Side-chain changes in an antibody Fv against a Streptomyces colicin immunity domain-containing protein

The starting design is an antibody Fv, with residues numbered sequentially along each chain: VH: EVQLVESGGGLVQPGGSLRLSCAASGFTFSDYEMNWVRQAPGKGLEWVGEIAVKVLSYTTHYAESVKGRFTISRDDSKNSLYLQMNSLKTEDTAVYYCARGPSPYIVSPEGWFGLDPWGQGTTVTVSS VL: DIVMTQTPLSLSVTPGQPASISCKSSQSRSELASILLLNWVLQKPGQSPQRLIYEASNRASGVPDRFSGSGSGTDFTLKISRVEAEDVGVYYCMQARRLKTFGQGTKLEIK

Its target comes from a Streptomyces colicin immunity domain-containing protein: MEPVREHGAKATSALVPYVRLAEHFVAGQIDALQFDSRFWEEFHRSPQRISDADFAVLNELFYVVEDFVPDVDAREPGDVTEPELLAAAKTFLDHCRAG

Predicted starting complex, target first:
């Protein structure tokens, strides 16, 4: 069985750093706080030119991250929680593998 | 010379409707999120709502105070932003500004987030 | 909903003296997110608002170096090292996420 080539097809896209972060988060290698912090660090780097398709996929995850409140005691109804952030990361990975 | 020019303000009675326009020039209008912000007489700035770019299906978001009564739309072929205001209340009396938000396509030398530039504003007065 | 609270709401300053304005967010964010989203806006008398500071501490084009911003997390500060007559107006902090949220504004006047 040959390995899935989706990784190779996506290796040069602007999404690659975000895919790596999401994979580590979904695998439990980093927690929600680390994922949130590193997501913003990645976004802050000089932006790469991004295709419409990549932007649409990233934007859905970005809005969830934007509403994530790390401090449980500061959360209000409607704020994004750790399980919701994890679900969004999984959805993001599924969309990046579609094709 | 990026410019935003609002128009369509005026006097209207409570319960009435009004449509504001914002004409954009000097930049690629279709690449940018666009926003409406208002300022009641003697009061501070209050965000009204936004409309996204085409790739995000022109998705809109609104402040709770106007949700269900106001509708933001845009016509990229005319470089124009619109605000349809229905069921107007006296507390909707304000100067209404359009303001340019971020673009997913263009690196801004002055940050990714924020509103720049702003128009001159158009005055809406809701009075019986 | 997030609330941005400015203090003071008004200040009167002798020309040449410093001024300081505080802006506090009702919600914490990651430290970098809080910085990237924080803007200061100035509305001079009779004028439209204009961006003054972006990313919490960076001056917009044409803004004199007597203006400085600082802070992260929930606490942000705008300072003017020596107030001049053209600095009068209302200063707003704004968190520029999807739902843009302004502080109440701080009116700066000359004594």
């Amino acid at each position: 069985m040959e390995p899935v080539r989706e990784h190779g097809a996506k290796a040069t896209s602007a999404l690659v750093p975000y895919v790596r972060l999401a994979e580590h988060f979904v695998a439990g290698q980093i927690d929600a706080l680390q994922f949130d912090s590193r997501f913003w660090e990645e976004f802050h780097r000089s932006p790469q030119r991004i295709s419409d398709a990549d932007f649409a996929v990233l934007n859905e995850l970005f809005y969830v991250v934007e509403d994530f409140v790390p401090d449980v005691d500061a959360r209000e109804p409607g704020d994004v929680t750790e399980p919701e952030l994890l679900a969004a990361a999984k959805t993001f990975l599924d969309h990046c593998r579609a094709g | 010379e990026v410019q935003l020019v609002e128009s369509g303000g005026g006097l209207v009675q409570p319960g009435g409707s009004l449509r504001l326009s914002c004409a954009a020039s000097g930049f690629t209008f279709s690449d940018y999120e666009m926003n409406w912000v208002r300022q009641a007489p003697g009061k501070g700035l209050e965000w009204v709502g936004e409309i996204a770019v085409k790739v995000l299906s022109y998705t809109t978001h609104y402040a709770e105070s106007v949700k269900g009564r106001f509708t933001i739309s845009r016509d990229d072929s005319k470089n124009s932003l619109y605000l349809q205001m229905n069921s107007l209340k006296t507390e909707d009396t304000a100067v209404y500004y359009c303001a340019r938000g971020p673009s997913p396509y263009i690196v801004s030398p002055e940050g990714w987030f924020g509103l720049d530039p702003w128009g001159q504003g158009t005055t809406v007065t809701v009075s019986s | 909903d997030i609330v941005m609270t400015q203090t003071p709401l008004s200040l009167s300053v002798t020309p040449g003296q410093p001024a300081s304005i505080s802006c506090k967010s009702s919600q914490s964010r990651s430290e970098l997110a809080s910085i990237l989203l924080l803007n200061w806006v100035l509305q001079k008398p009779g004028q439209s608002p204009q961006r003054l500071i972006y990313e919490a501490s960076n001056r917009a084009s044409g803004v004199p170096d007597r203006f400085s911003g600082s802070g992260s997390g929930t606490d942000f500060t705008l300072k003017i090292s020596r107030v001049e007559a053209e600095d009068v107006g209302v200063y707003y902090c704004m968190q520029a996420r999807r739902l843009k949220t302004f502080g109440q504004g701080t009116k700066l006047e000359i004594k």

All structures and outcomes here are computed predictions, not laboratory measurements.

In VH, V55, L56, P104 and Y105 cover target D52, F55 and N59, while W112 and F113 meet an aromatic patch formed by target W40, F43 and F62. In VL, L32, A33, L36 and L37 gather around target W40, and R97 and R98 face the acidic target residues E66 and D67. Each variant is made from, and compared with, the parent sequence, meaning the best design so far.

Is the VL L36W + VL E55L variant predicted to retain less affinity than the parent sequence?

Result: Yes, it is predicted to retain less. VL L36 in CDR-L1 lies against target W40 and H44, and VL E55 in CDR-L2 grazes H44. The variant cannot be placed reliably on the target. Tryptophan may crowd the site, but its effect cannot be separated from the loss of the glutamate.

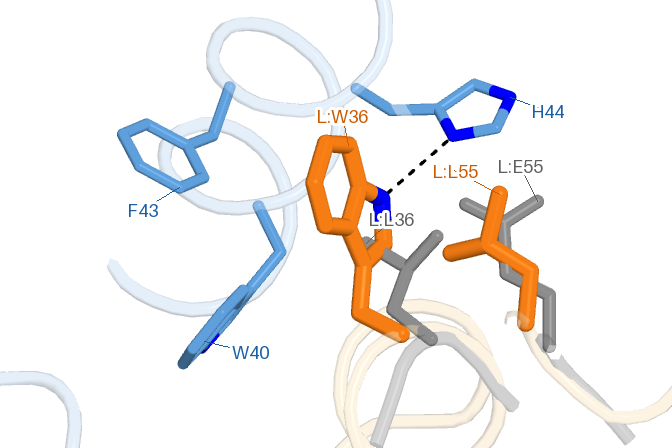
VL L36W + VL E55L with target W40, F43 and H44; close-ups show old side chains in gray, new ones in orange and target residues in blue. In every panel, a dashed line is a polar contact in that particular model; only those that persist from model to model count as bonds in the text.

Is predicted binding preserved, improved or reduced following VH W112I + VL R98L?

Result: Greatly reduced. VH W112 in CDR-H3 rests on target F43. VL R98 in CDR-L3 touches target Y63, makes a backbone hydrogen bond to E66 and forms a salt bridge with D67. No dependable pose emerges for the variant, and losing either the aromatic ring or the charge could be responsible.

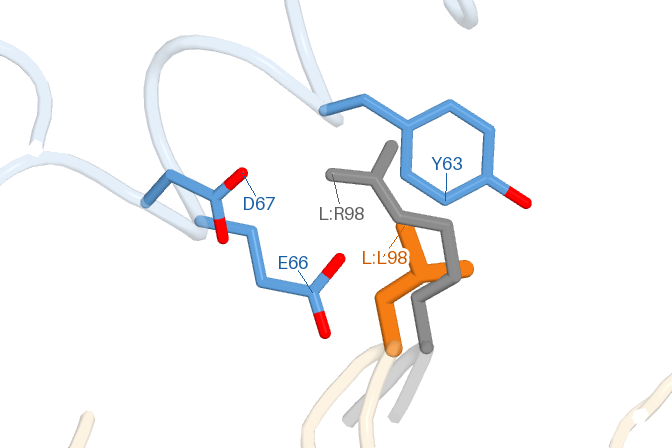
VL R98L with target Y63, E66 and D67.

If the binder carries VH V55Y + VL S28H, does its modelled binding get stronger?

Result: No, it weakens. VH V55 in CDR-H2 sits against target D52 and F55, while VL S28 in CDR-L1 skims target V69, P70 and D71. Tyrosine may be too large for the valine's place, but the variant's pose is uncertain and neither change is tested alone.

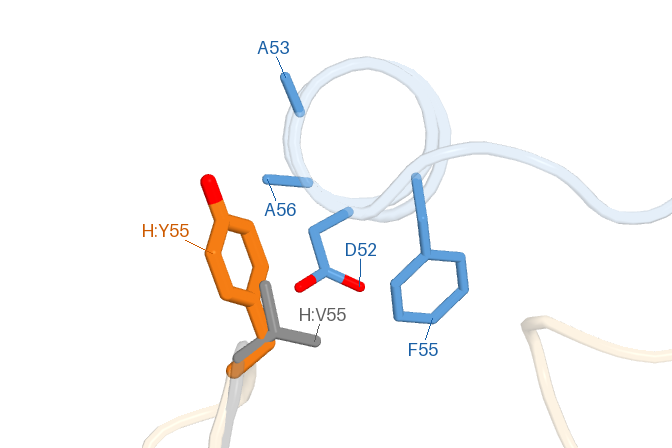
VH V55Y with target D52, A53, F55 and A56.

What does VL L36S + VL R97S do to predicted binding?

Result: It impairs it severely. In the parent sequence, VL L36 covers target W40 and H44, and VL R97 in CDR-L3 lies along target E66 and pairs with D67. Serine supplies neither a broad nonpolar surface nor a positive charge, which may be why the variant has no well-defined position on the target.

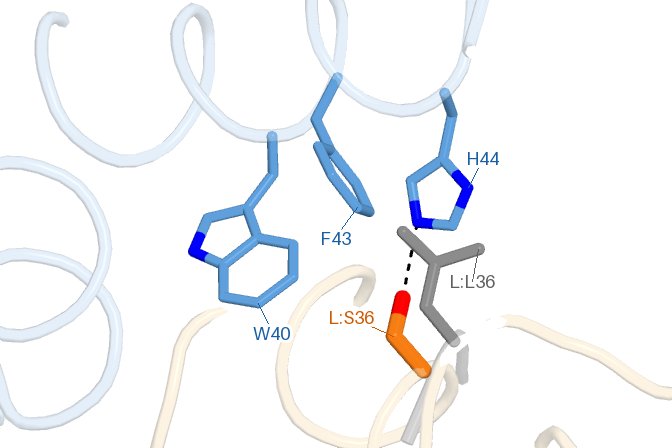
VL L36S with target W40, F43 and H44.

Does VH S103R raise, lower or preserve computed binding?

Result: It raises it, and the change joins the parent sequence. Neither serine nor arginine at this CDR-H3 position touches the target consistently, so contacts do not explain the gain. Longer-range attraction to an acidic target is one possibility.

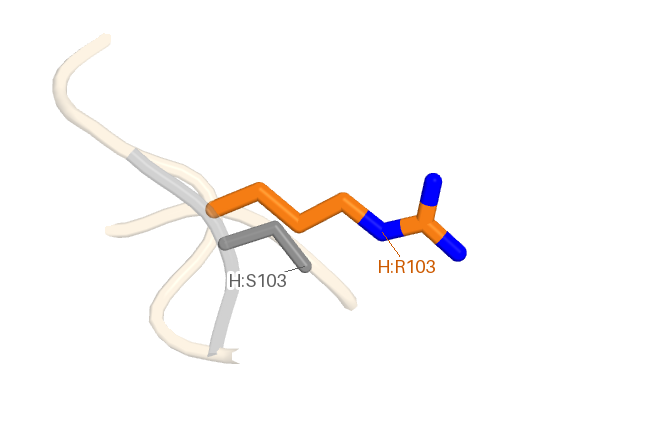
VH S103R, with no target residue near enough to draw.

What is the predicted binding verdict on VL R98N?

Result: Unfavorable, with weaker binding expected. Asparagine keeps the contact with target Y63 and the backbone hydrogen bond to E66, and it adds hydrogen bonds to E66 and D67. The salt bridge to D67 disappears, however, suggesting that neutral hydrogen bonds do not replace a positive charge beside these acids.

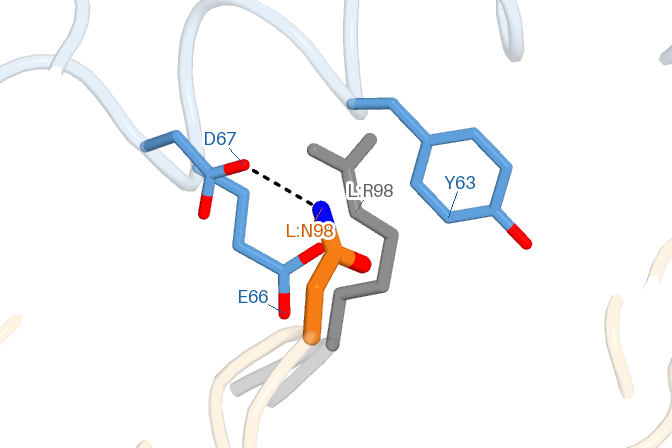
VL R98N with target Y63, E66 and D67.

Is the VH L56V variant expected to retain less affinity than the parent sequence?

Result: No, predicted affinity is about the same. This CDR-H2 leucine touches target F55 and N59, whereas the shorter valine reaches only N59. A new hydrogen bond between VH E33 and target Y63 may offset the loss. The parent sequence keeps leucine.

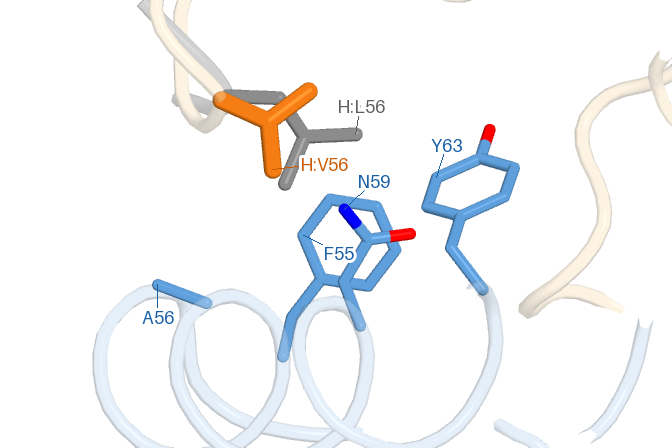
VH L56V with target F55, A56, N59 and Y63.

Is modelled binding preserved, improved or reduced following VL L37N?

Result: Reduced. The CDR-L1 leucine leans on target W40, but asparagine makes no lasting contact, and neighboring VL L36 also comes away from W40. A new hydrogen bond from VL S30 to target D36 apparently cannot make up for the thinner nonpolar cover on the ring.

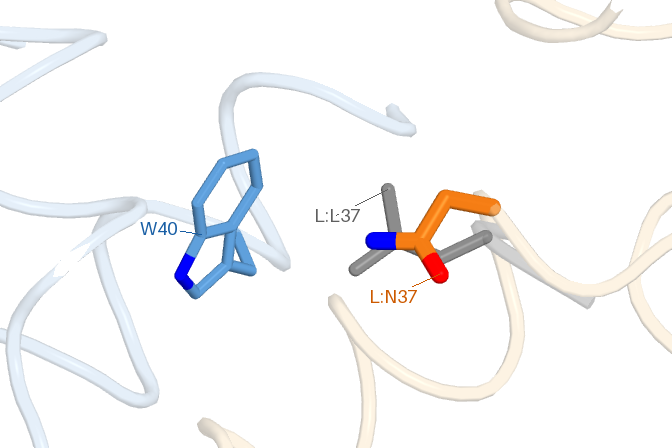
VL L37N with target W40.

If the binder carries VL S28G, does its predicted binding get stronger?

Result: No, it stays about the same, and serine is retained. Both residues only brush target P70, so the serine side chain probably contributes little at this edge of the interface.

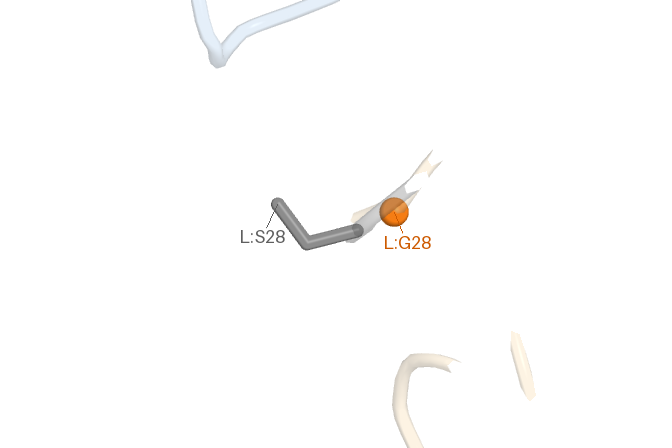
VL S28G, with no target residue near enough to draw.

What does VL A96N do to computed binding?

Result: It impairs it. Alanine and asparagine at this CDR-L3 position both make only glancing contact with target E66, leaving the decline unexplained. The larger, polar side chain might disturb the loop that presents VL R97 and R98.

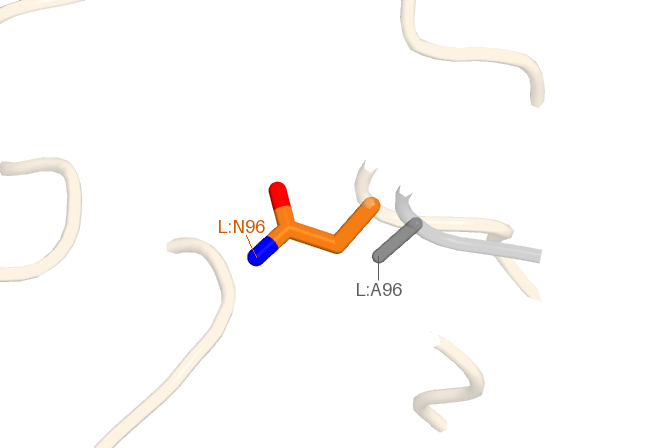
VL A96N, with no target residue near enough to draw.

Does VH L56Y raise, lower or preserve predicted binding?

Result: It lowers it. Leucine lies against target F55 and N59; tyrosine hydrogen-bonds to N59 and reaches Y63 but leaves F55. VH V55 also loses target D52, while VL I2 gains a backbone hydrogen bond to target E76 and VL R97 a salt bridge to target D79. Since valine at VH position 56 gives up F55 without penalty, the likelier cause is that the bulky ring shifts how the binder sits.

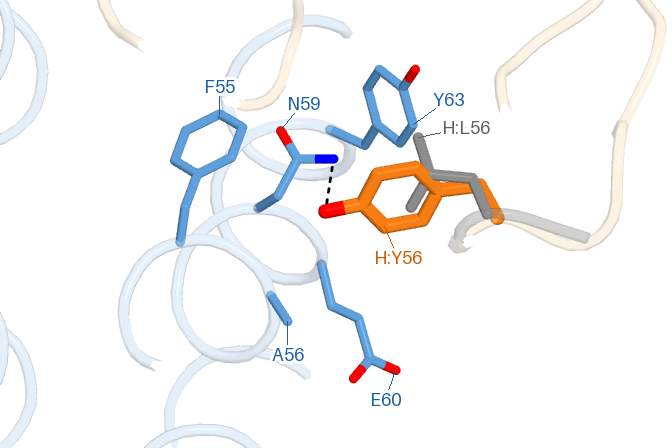
VH L56Y with target F55, N59 and Y63, the old binder laid onto the new pose.

What is the modelled binding verdict on VH P104L + VL R29K?

Result: Indifferent, and neither change is carried forward. Leucine in CDR-H3 meets target F55 as proline does, and lysine in CDR-L1 keeps arginine's hydrogen bonds to the backbone of target E66 and F68. Each replacement seems to offer similar chemistry to the same partners.

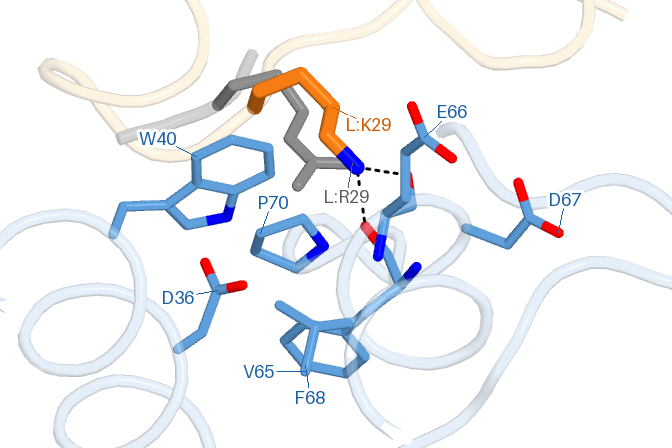
VL R29K with nearby target residues, including E66, D67 and F68.

Is the VL R97F variant predicted to retain less affinity than the parent sequence?

Result: Yes, its predicted affinity is lower. Arginine forms a salt bridge with target D67, whereas phenylalanine merely grazes E66. VL S30 gains a hydrogen bond to target D36, but an uncharged ring appears to be a poor partner for the acidic patch.

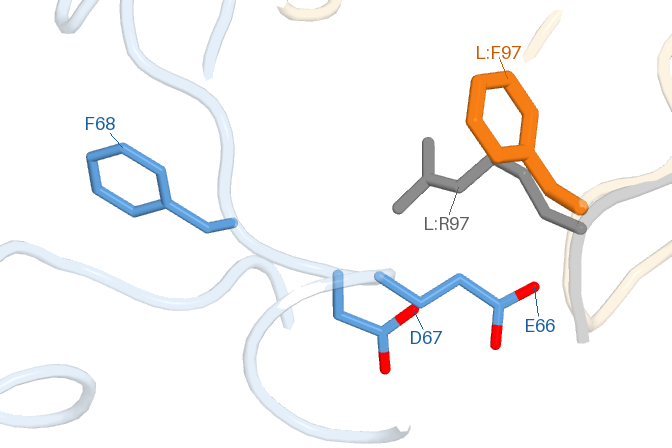
VL R97F with target E66, D67 and F68.

Is computed binding preserved, improved or reduced following VH F113L + VL R98I?

Result: Reduced. VH F113 in CDR-H3 nestles among target W40, F43 and F62, and leucine no longer reaches F62. VL I98 still meets target Y63 and E66 but cannot form the salt bridge to D67. Either loss could contribute, and a new hydrogen bond from VH E33 to target Y63 does not rescue the variant.

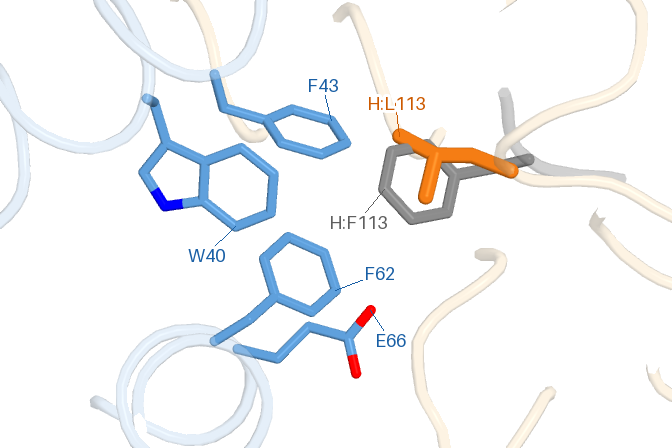
VH F113L with target W40, F43, F62 and E66.

If the binder carries VH Y105R + VH W112R, does its predicted binding get stronger?

Result: Yes, and both CDR-H3 changes enter the parent sequence. VH Y105 touches and hydrogen-bonds to target D52; arginine instead forms a salt bridge with D52, lies against target I50 and hydrogen-bonds to its backbone. VH R112 keeps the tryptophan's contact with target F43 but not F55, and VL Q27 gains a hydrogen bond to the backbone of target A74. The new charge pair is a plausible source of the gain, although neither change is isolated.

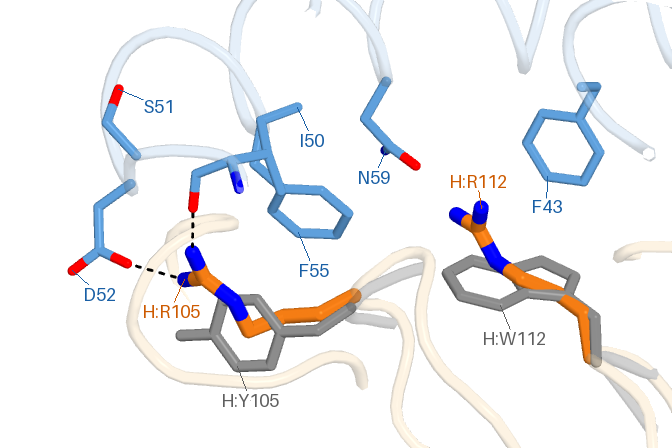
VH Y105R + VH W112R with target residues including F43, I50, D52 and F55.

What does VL A33L do to modelled binding?

Result: It enhances it, and the change is kept. This CDR-L1 alanine touches only target W40, while leucine spans W40 and E66. VH F113 and VL L36 come away from W40, and VL R29 loses its hydrogen bond to the backbone of target F68. The larger nonpolar side chain presumably fills the space beside W40 well enough to outweigh these losses.

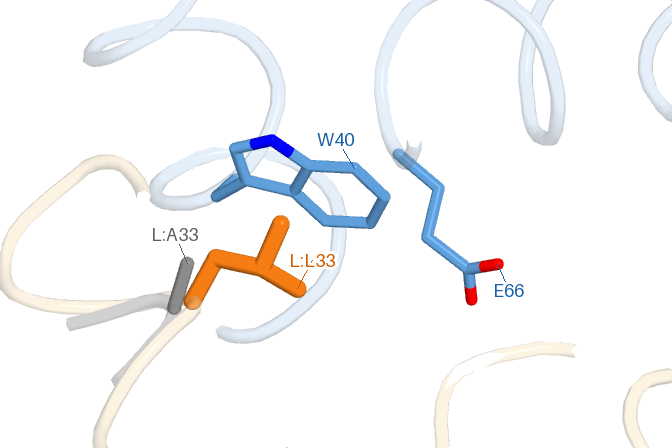
VL A33L with target W40 and E66.

The best design overall carries VH S103R + VH Y105R + VH W112R + VL A33L. Its interface is modelled with confidence, and it is predicted to bind far better than the starting design.

Final sequence: VH: EVQLVESGGGLVQPGGSLRLSCAASGFTFSDYEMNWVRQAPGKGLEWVGEIAVKVLSYTTHYAESVKGRFTISRDDSKNSLYLQMNSLKTEDTAVYYCARGPRPRIVSPEGRFGLDPWGQGTTVTVSS VL: DIVMTQTPLSLSVTPGQPASISCKSSQSRSELLSILLLNWVLQKPGQSPQRLIYEASNRASGVPDRFSGSGSGTDFTLKISRVEAEDVGVYYCMQARRLKTFGQGTKLEIK

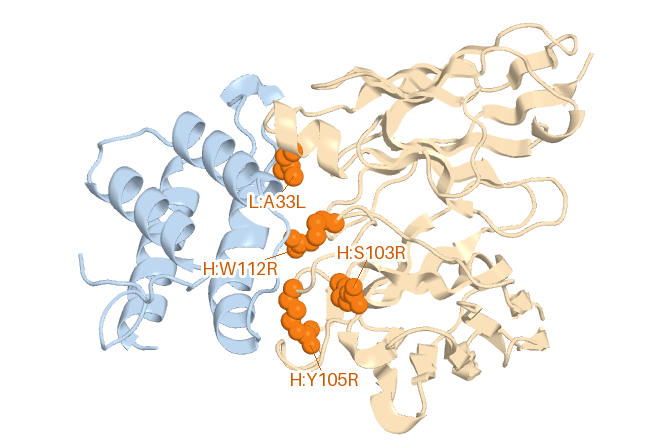
The whole final complex, with the target in pale blue, the binder in pale orange and side chains that differ from the start as orange spheres.

The predictions favor a binder that brings positive charge to this target's acids and nonpolar surface to its aromatic rings. Arginine suits VL 97 and 98 beside target E66 and D67, although only R97 retains the D67 salt bridge in the final model. It is also favored at VH 103, without steady contact, and jointly at VH 105 and 112, facing target D52 and F43 respectively.

Around target W40 and H44, the favored design has leucines at VL 32, 33, 36 and 37, with single changes supporting 33 and 37, even though L37 is not among the final contacts. Modest nonpolar side chains at VH 55, 56 and 104 cover the area around target F55, and phenylalanine at VH 113 meets target F43 and F62. Valine at VH 56, glycine at VL 28 and the pair VH P104L + VL R29K are tolerated.

The predictions argue against removing the charge at VL 97 or 98, placing asparagine at VL 37 or 96, or putting tyrosine at VH 56. Replacing VL L36, VH V55 or VH F113 also looks risky, though that evidence comes only from paired changes. Extra hydrogen bonds are not a dependable substitute for charge pairing or a close nonpolar fit.